# Tuning a minibinder against an Rrf2 family regulator

The target is an Rrf2 family transcriptional regulator, one of a group of bacterial DNA-binding proteins.

Target sequence: MNSEKCVGSHHPKWFGLALQALVILSKDSVKTCPSAELAVYIQSEATLLRRILATLVKGGILDTREGREGGYRLRRDPYSISLAEVYSVLQVSDPLCFGIKETTGTHSFGLEMKEIFCELTTEMDRSLIKLLERYTVGQIAERANGYRASSLAGT

The starting design is an 81-residue helical minibinder: GLPPLSEDQRLEIAREGIRNGDAEDMYDRLIGRIPPEDTDEFIIAVNDMADDAERENPGSERMDRTSAEIRAALQRLRDAQ

A model of the two together, with the target as the first chain:
Amino acid sequence: MNSEKCVGSHHPKWFGLALQALVILSKDSVKTCPSAELAVYIQSEATLLRRILATLVKGGILDTREGREGGYRLRRDPYSISLAEVYSVLQVSDPLCFGIKETTGTHSFGLEMKEIFCELTTEMDRSLIKLLERYTVGQIAERANGYRASSLAGT
Amino acid sequence: GLPPLSEDQRLEIAREGIRNGDAEDMYDRLIGRIPPEDTDEFIIAVNDMADDAERENPGSERMDRTSAEIRAALQRLRDAQ
Repeated sequence: MNSEKCVGSHHPKWFGLALQALVILSKDSVKTCPSAELAVYIQSEATLLRRILATLVKGGILDTREGREGGYRLRRDPYSISLAEVYSVLQVSDPLCFGIKETTGTHSFGLEMKEIFCELTTEMDRSLIKLLERYTVGQIAERANGYRASSLAGT
Repeated sequence: GLPPLSEDQRLEIAREGIRNGDAEDMYDRLIGRIPPEDTDEFIIAVNDMADDAERENPGSERMDRTSAEIRAALQRLRDAQ
């Protein structure tokens, strides 16, 4: 139950694509944005992005509306959405963790090593989660969107 | 029984259903083969596909009807879980 991060079902690039979509959506959290428009901004395939967005809706991060005027929007304040939550919702695989654990055999030595690797990868995952908990979508969006005071002095 | 469909497999079936205007074929090929924990994500993604089809076919009564039938079939799939 508690060390299943290595077997996440999605490629790690899902995390990067999701964060970009969330930053774009944070500019106007009332109006929805179609997946096709997000895909153009991100330069990603709409099919892959659609899957990522659906996962974020299921995870309570996005809302969606159907129809020609539909699309996706943030369900919550961007400053309430930690990067740790995004990471967890996406269930991305960890290639290092997966690679380590799949090398062990079924004899006593391999079983002992698998237990050690489970402990190691659990600690690695906890450290990653702690790091990601320090950042929110809103904070990243500020940097990307230039909402700092100096941007107001420009044009 | 039949093994559960992978995410790519079930999305392709849905894409074909939208393209061919055959929501019943989509339903028949999907029923019982979507893991319950993935059903909501799947429905969201397919509704997104239907939205794109509607936007790409403005004013098309046929496409609007297809989309409505697809959404109804998706609800039937959810109810069967």

The target's site includes a helical face bearing Arg50, Arg51, Ala54, Thr55, Val57 and Lys58. Beside it lie two strands joined by a loop containing Glu66, Gly67 and Arg68, with Pro34, Ser35 and Tyr72 nearby. The binder meets this surface mainly through helix 3, assisted by helices 1 and 4.

All structures and binding effects described here are computed, not measured. Every mutation is in the binder, and each mutant is compared with the parent sequence, meaning the best design so far.

## 1. E41Y and D64P

Binder Glu41, in helix 3, hydrogen-bonds to target Thr55 and rests against it and Lys58. Binder Asp64, in helix 4, forms a salt bridge with target Arg68.

The mutant is predicted to bind more weakly, and its position on the target is uncertain. Both mutations remove a negative charge near a basic residue, and proline may also distort the helix. The parent sequence stays.

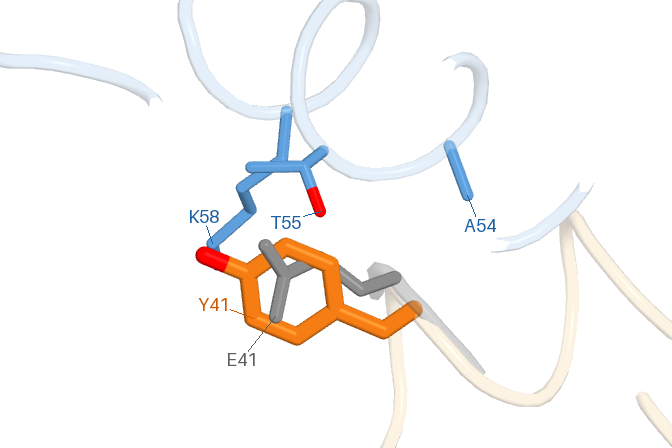
E41Y near target Ala54, Thr55 and Lys58, with the old side chain gray, the new one orange and the target's residues blue. Throughout, dashed lines are the polar contacts of just the one model drawn; the description keeps to bonds found in a majority of the models.

## 2. E7D and E37D

Binder Glu7, in helix 1, packs and pairs charges with target Arg51. Binder Glu37, in helix 3, hydrogen-bonds through its backbone to target Lys58.

Computed binding is essentially unchanged, so neither mutation is adopted. Asp7 gives up the packing but keeps the salt bridge, and Asp37 keeps the backbone bond. Shortening these side chains is probably tolerated because both polar interactions survive.

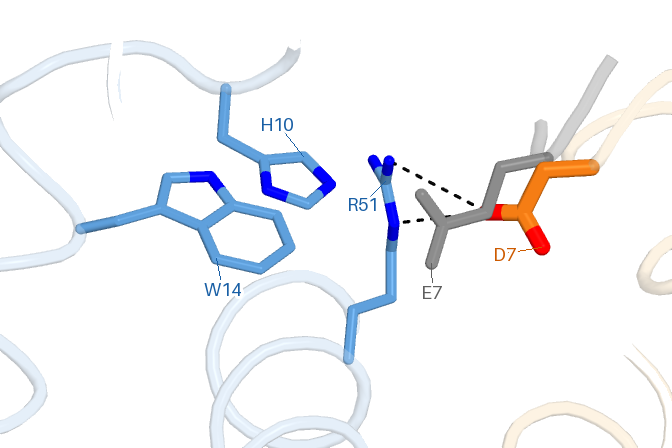
E7D with target His10, Trp14 and Arg51.

## 3. D51Q and D64W

Binder Asp51, in helix 3, lies against target Glu66 and Gly67 and hydrogen-bonds to the Gly67 backbone. Binder Asp64 pairs with target Arg68.

This mutant scores below the parent sequence and is set aside. No reliable binding arrangement emerges. Glutamine may be too long for the close approach to the loop, while tryptophan cannot replace a salt bridge.

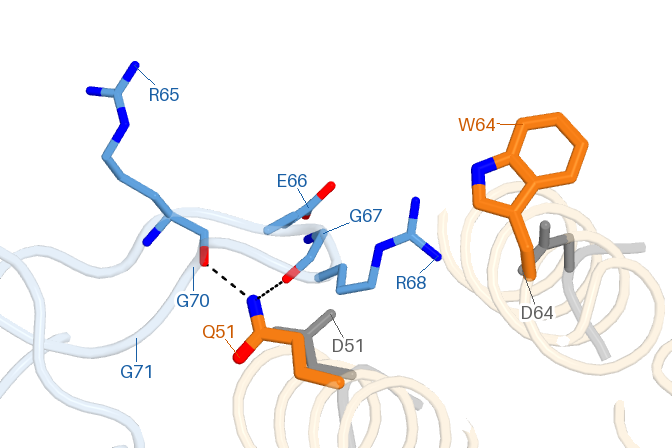
D51Q and D64W beside target Arg65, Glu66, Gly67 and Arg68.

## 4. R15A and E54A

Binder Arg15, in helix 1, only grazes target Thr47. Binder Glu54, in helix 3, packs against target Arg68 and bonds to it through the backbone.

Predicted binding is stronger, and this mutant becomes the parent sequence. Binder Ala15 has no lasting target contact, while binder Ala54 preserves both interactions with Arg68. Elsewhere in the binder, Asn57 gains a backbone hydrogen bond to Arg68, and Ala45 eases away from target Arg50. Removing a positive charge near a basic surface may help, but the two mutations' effects cannot be separated.

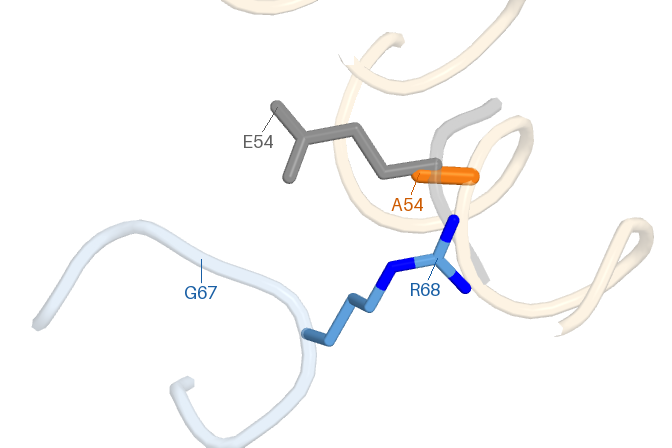
E54A next to target Gly67 and Arg68.

## 5. I44R and A45L

In the binder's helix 3, Ile44 packs against target Ala54 and Val57, and Ala45 lightly brushes target Arg50 and Ala54.

Computed binding goes down sharply, the model cannot place the binder reliably, and the parent sequence stands. Arginine brings charge to a hydrophobic patch flanked by basic residues, and leucine may crowd the adjoining space.

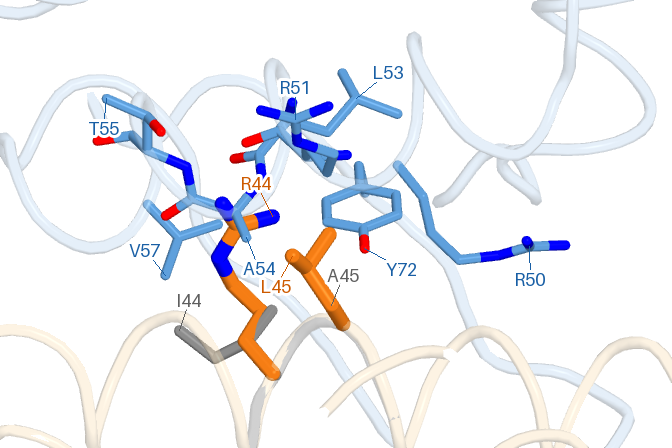
I44R and A45L, overlaid on the parent's pose, near target Arg50, Ala54 and Val57.

## 6. N47K and R55W

Binder Asn47, in helix 3, touches and hydrogen-bonds to target Glu66. Binder Arg55, farther along that helix, packs against target Pro34 and Arg68 and bonds to the backbone of Gly67 and Arg68.

The mutant is predicted to bind far more weakly and is dropped. Although lysine could in principle pair with Glu66, no dependable complex is found. Tryptophan probably cannot reproduce arginine's reach and multiple hydrogen-bond donors.

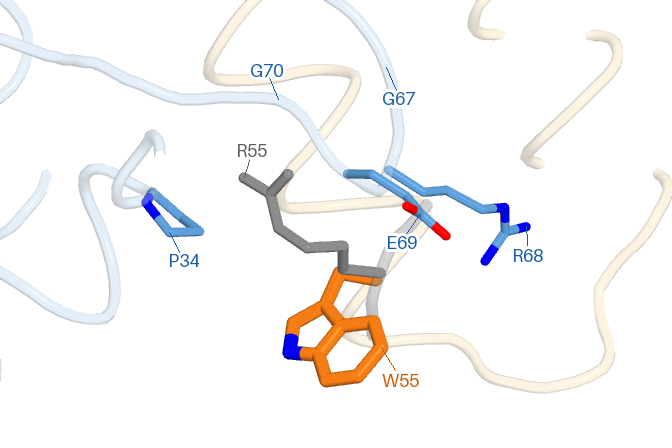
R55W, overlaid on the parent's pose, beside target Pro34, Gly67 and Arg68.

## 7. D48E and D51K

Binder Asp48, in the middle of helix 3, hydrogen-bonds to target Ser35 and Tyr72, packs against Tyr72 and Arg50, and forms a salt bridge with Arg50. Binder Asp51 bonds to the backbone of target Gly67.

The pair is predicted to destabilize the complex greatly, leaving its geometry unresolved, and is not kept. Glutamate retains the charge, but its extra carbon may misalign the hydrogen bonds. Lysine may be too long to sit against the loop.

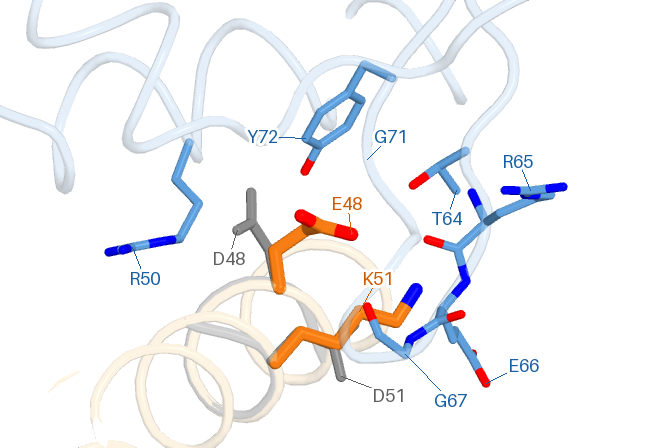
D48E and D51K, overlaid on the parent's pose, with target Arg50, Glu66, Gly67 and Tyr72.

## 8. R55Y and R71H

Binder Arg55 bonds to the target's loop backbone. Binder Arg71, in helix 4, lies against target Glu66 and forms a salt bridge with it.

The mutant scores far below the parent sequence, which remains in place. With no trustworthy pose, the explanation is tentative: tyrosine offers fewer hydrogen-bond donors, and histidine is shorter than arginine and mostly uncharged.

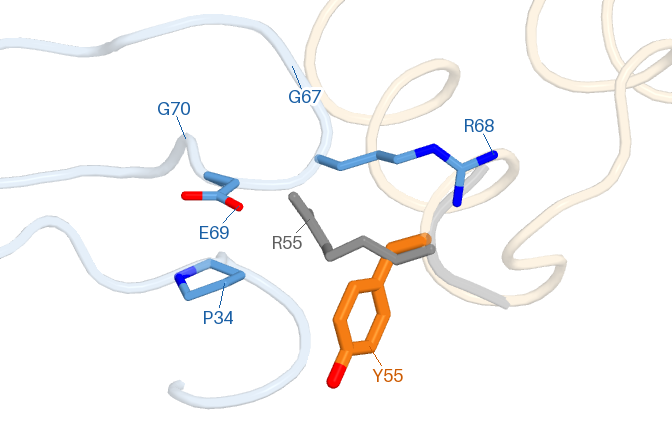
R55Y, overlaid on the parent's pose, near target Pro34, Gly67 and Arg68.

## 9. D52N and R71W

Binder Asp52, in helix 3, hydrogen-bonds to target Ser35 and pairs with Arg50. Binder Arg71 pairs with target Glu66.

Predicted binding is much weaker, with no settled docking position, so both mutations are discarded. Each neutralizes one partner in a salt bridge, which plausibly accounts for the loss.

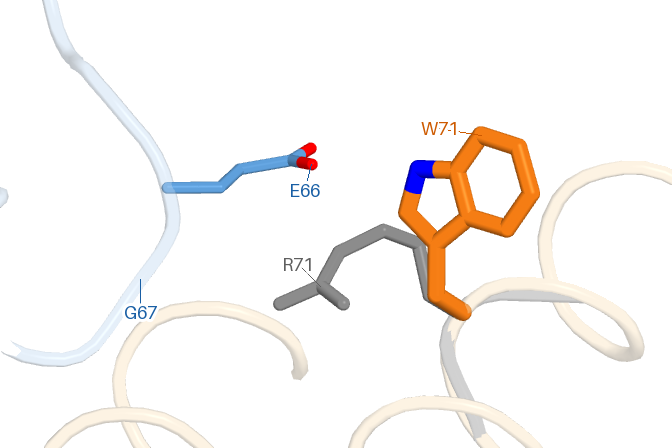
R71W, overlaid on the parent's pose, beside target Glu66 and Gly67.

## 10. D48N and R55Q

Binder Asp48 links target Ser35, Arg50 and Tyr72, while binder Arg55 reaches target Pro34 and the loop backbone.

Computed binding goes down steeply and the parent sequence is retained. The binder's placement is again unclear. Asparagine keeps aspartate's shape without its charge, and glutamine is shorter than arginine, so polarity alone seems insufficient at one or both positions.

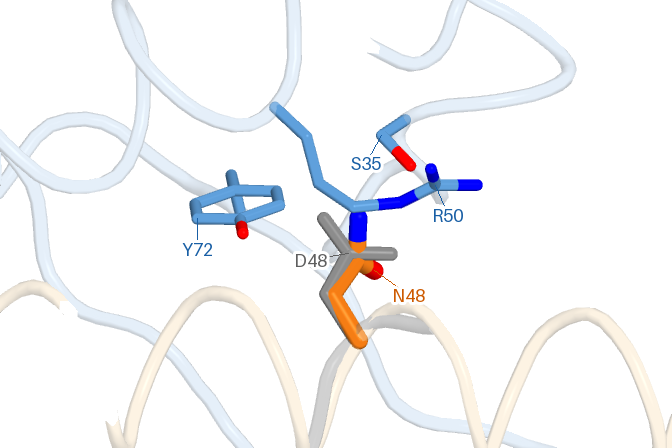
D48N, overlaid on the parent's pose, with target Ser35, Arg50 and Tyr72.

## 11. E7W and A54E

Binder Glu7 has packing and a salt bridge with target Arg51. Binder Ala54, which here reverts to glutamate, packs against target Arg68 and bonds to it through the backbone.

The mutant is predicted to bind much more tightly and becomes the parent sequence. Trp7 packs against Arg51 without a salt bridge, and Glu54 makes the same contacts that alanine did. Binder Asp40 now touches target Lys58, while binder Leu11 leaves Arg51 and binder Glu41 loses its bond to target Thr55.

An aromatic ring against arginine can provide broad contact and cation–π attraction, a plausible source of the gain. The restored negative charge near Arg68 may also contribute.

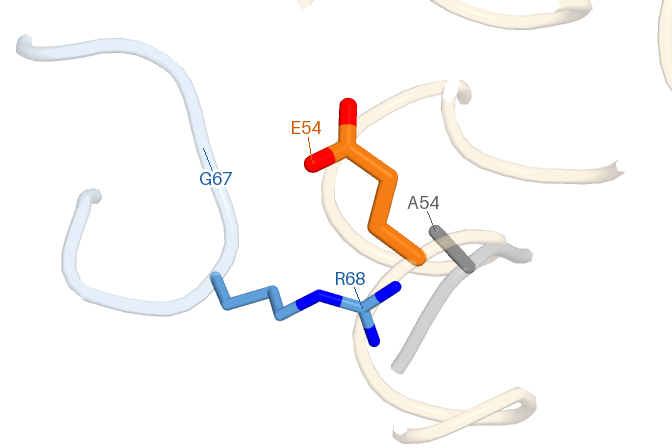
A54E next to target Gly67 and Arg68.

## 12. P58L and G59S

Pro58 and Gly59 lie in the binder's loop after helix 3, and both only skim target Arg68.

Predicted binding is far weaker, and the mutant goes no further. Leu58 and Ser59 skim Arg68 just as lightly, and binder Asp40 loses contact with target Lys58. These contacts do little to explain so large a drop. Proline and glycine may shape the turn that positions the neighboring helices.

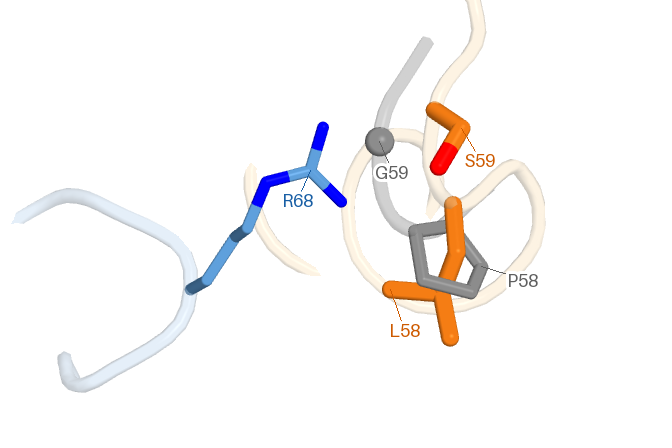
P58L and G59S near target Arg68.

## 13. A45V and D51N

Binder Ala45 makes only glancing contact with target Arg50 and Ala54. Binder Asp51 packs against target Glu66 and Gly67 and bonds to the Gly67 backbone.

These mutations are predicted to stabilize the complex, and both enter the parent sequence. Val45 packs against target Arg50 and Arg51. Asn51 keeps aspartate's contacts and adds a hydrogen bond to the backbone of target Arg65.

Binder Glu41 trades packing against target Ala54 and Lys58 for a salt bridge with Arg51. Binder Glu54 gains contact with target Gly67, while binder Arg55 loses its bond to that residue. Valine probably fills a small gap, and asparagine supplies a donor while removing a negative charge beside Glu66; either or both could help.

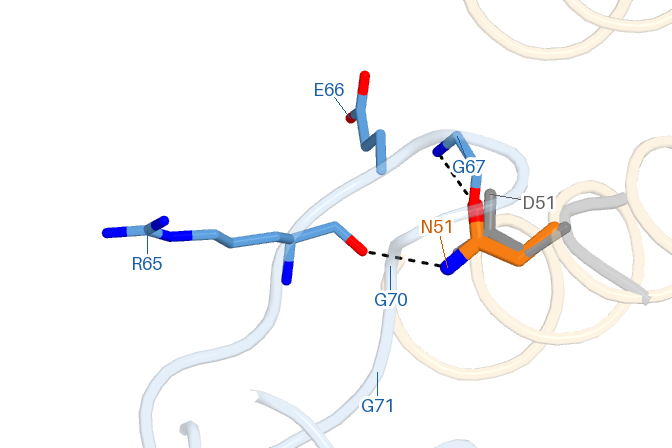
D51N beside target Arg65, Glu66 and Gly67.

## 14. E41Y and I44R

Binder Glu41 now pairs with target Arg51, and binder Ile44 covers target Ala54 and Val57.

The mutant scores far below the parent sequence and is not adopted. It has no credible pose, as happened when each mutation appeared earlier with a different partner. Losing both a salt bridge and hydrophobic packing is a likely cause.

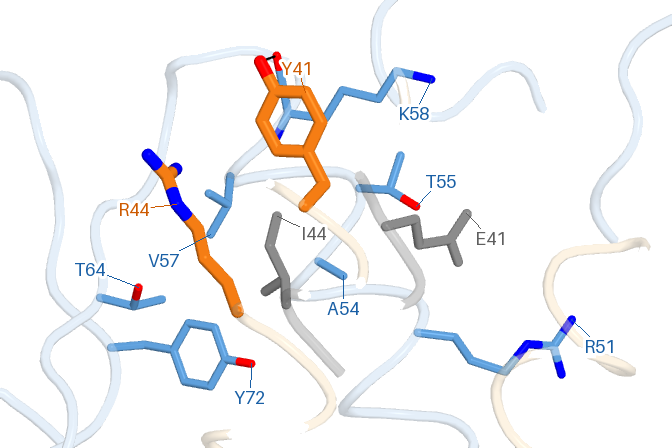
E41Y and I44R with target Arg51, Ala54, Val57 and Lys58.

## 15. E41D and R71E

Binder Glu41 forms a salt bridge with target Arg51, and binder Arg71 forms one with target Glu66.

Computed binding goes down by a wide margin, leaving the parent sequence unchanged. Asp41 switches to target Lys58, Glu71 puts a negative charge close to Glu66, and binder Arg55 stops packing against target Arg68. Turning attraction into repulsion at Glu66 is the most obvious suspect, though the shorter acid may matter too.

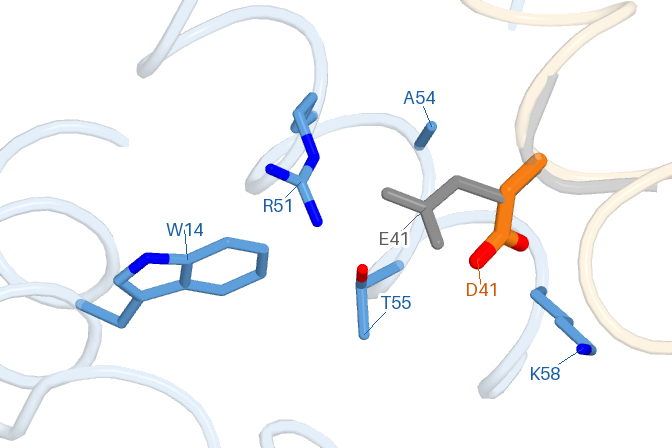
E41D near target Arg51, Thr55 and Lys58.

## 16. I44D and V45E

Binder Ile44 packs against target Ala54 and Val57, and binder Val45 against target Arg50 and Arg51.

The mutant is predicted to bind far more weakly, cannot be docked with confidence, and is abandoned. Acids might seem suited to this basic helix, but burying them where nonpolar groups pack probably costs more than the attraction repays.

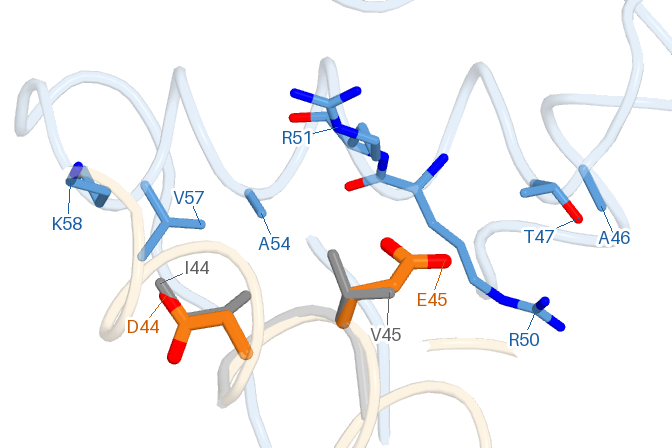
I44D and V45E, overlaid on the parent's pose, with target Arg50, Arg51, Ala54 and Val57.

## 17. V45A and D64E

Binder Val45 rests against target Arg50 and Arg51, while binder Asp64 pairs with target Arg68.

Predicted binding is weaker, so the parent sequence is kept. Ala45 packs only against Arg50, and Glu64 has just a faint contact with Arg68. Binder Glu41 swaps its Arg51 salt bridge for packing against target Ala54 and Lys58, and binder Asp38 pairs with Arg51 instead. Binder Asn47 loses its bond to target Glu66. Reduced packing and the lost Arg68 salt bridge could each contribute.

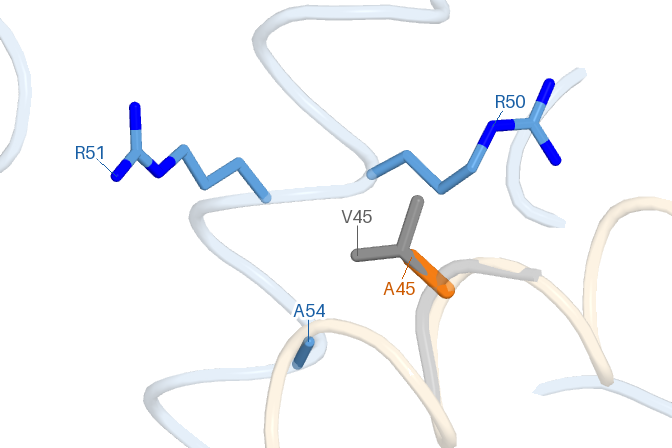
V45A with target Arg50, Arg51 and Ala54.

## The resulting design

The best design is mutant 13, which differs from the start by E7W, R15A, A45V and D51N. It is predicted to bind much more tightly than the starting design, with a confidently modelled interface.

Final sequence: GLPPLSWDQRLEIAAEGIRNGDAEDMYDRLIGRIPPEDTDEFIIVVNDMANDAERENPGSERMDRTSAEIRAALQRLRDAQ

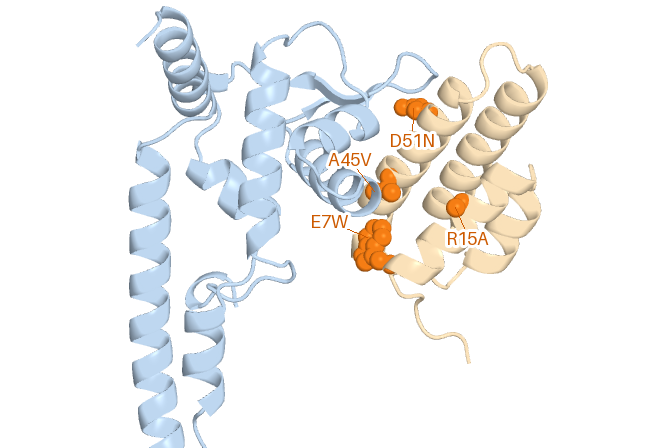
The whole final complex, with the target pale blue, the binder pale orange and the side chains that differ from the start as orange spheres.

## What this target wants from a binder

Because mutations come in pairs, preferences at individual positions are inferences. Along the target's helix, the predictions favor nonpolar packing bordered by acids. Binder Ile44 covers target Ala54 and Val57, while binder Val45 and Met49 rest against target Arg50. Target Arg51 is met by the binder's Val45, aromatic Trp7 and acidic Glu41. Aspartates at binder positions 48 and 52 pair with Arg50, and Asp48 also bonds to target Ser35 and Tyr72.

At the target's loop, the predictions favor polar groups of the right length. Binder Asn51 and Arg55 bond to the loop backbone, binder Asn47 and Arg71 engage target Glu66, and binder Asp64 pairs with target Arg68.

They disfavor charges at binder positions 44 and 45, long side chains at 51, an acid facing Glu66, and replacing the binder's Asp48, Arg55 or Pro58–Gly59 turn. Even mutations that preserve charge deserve caution, since an extra carbon may be enough to displace a salt bridge.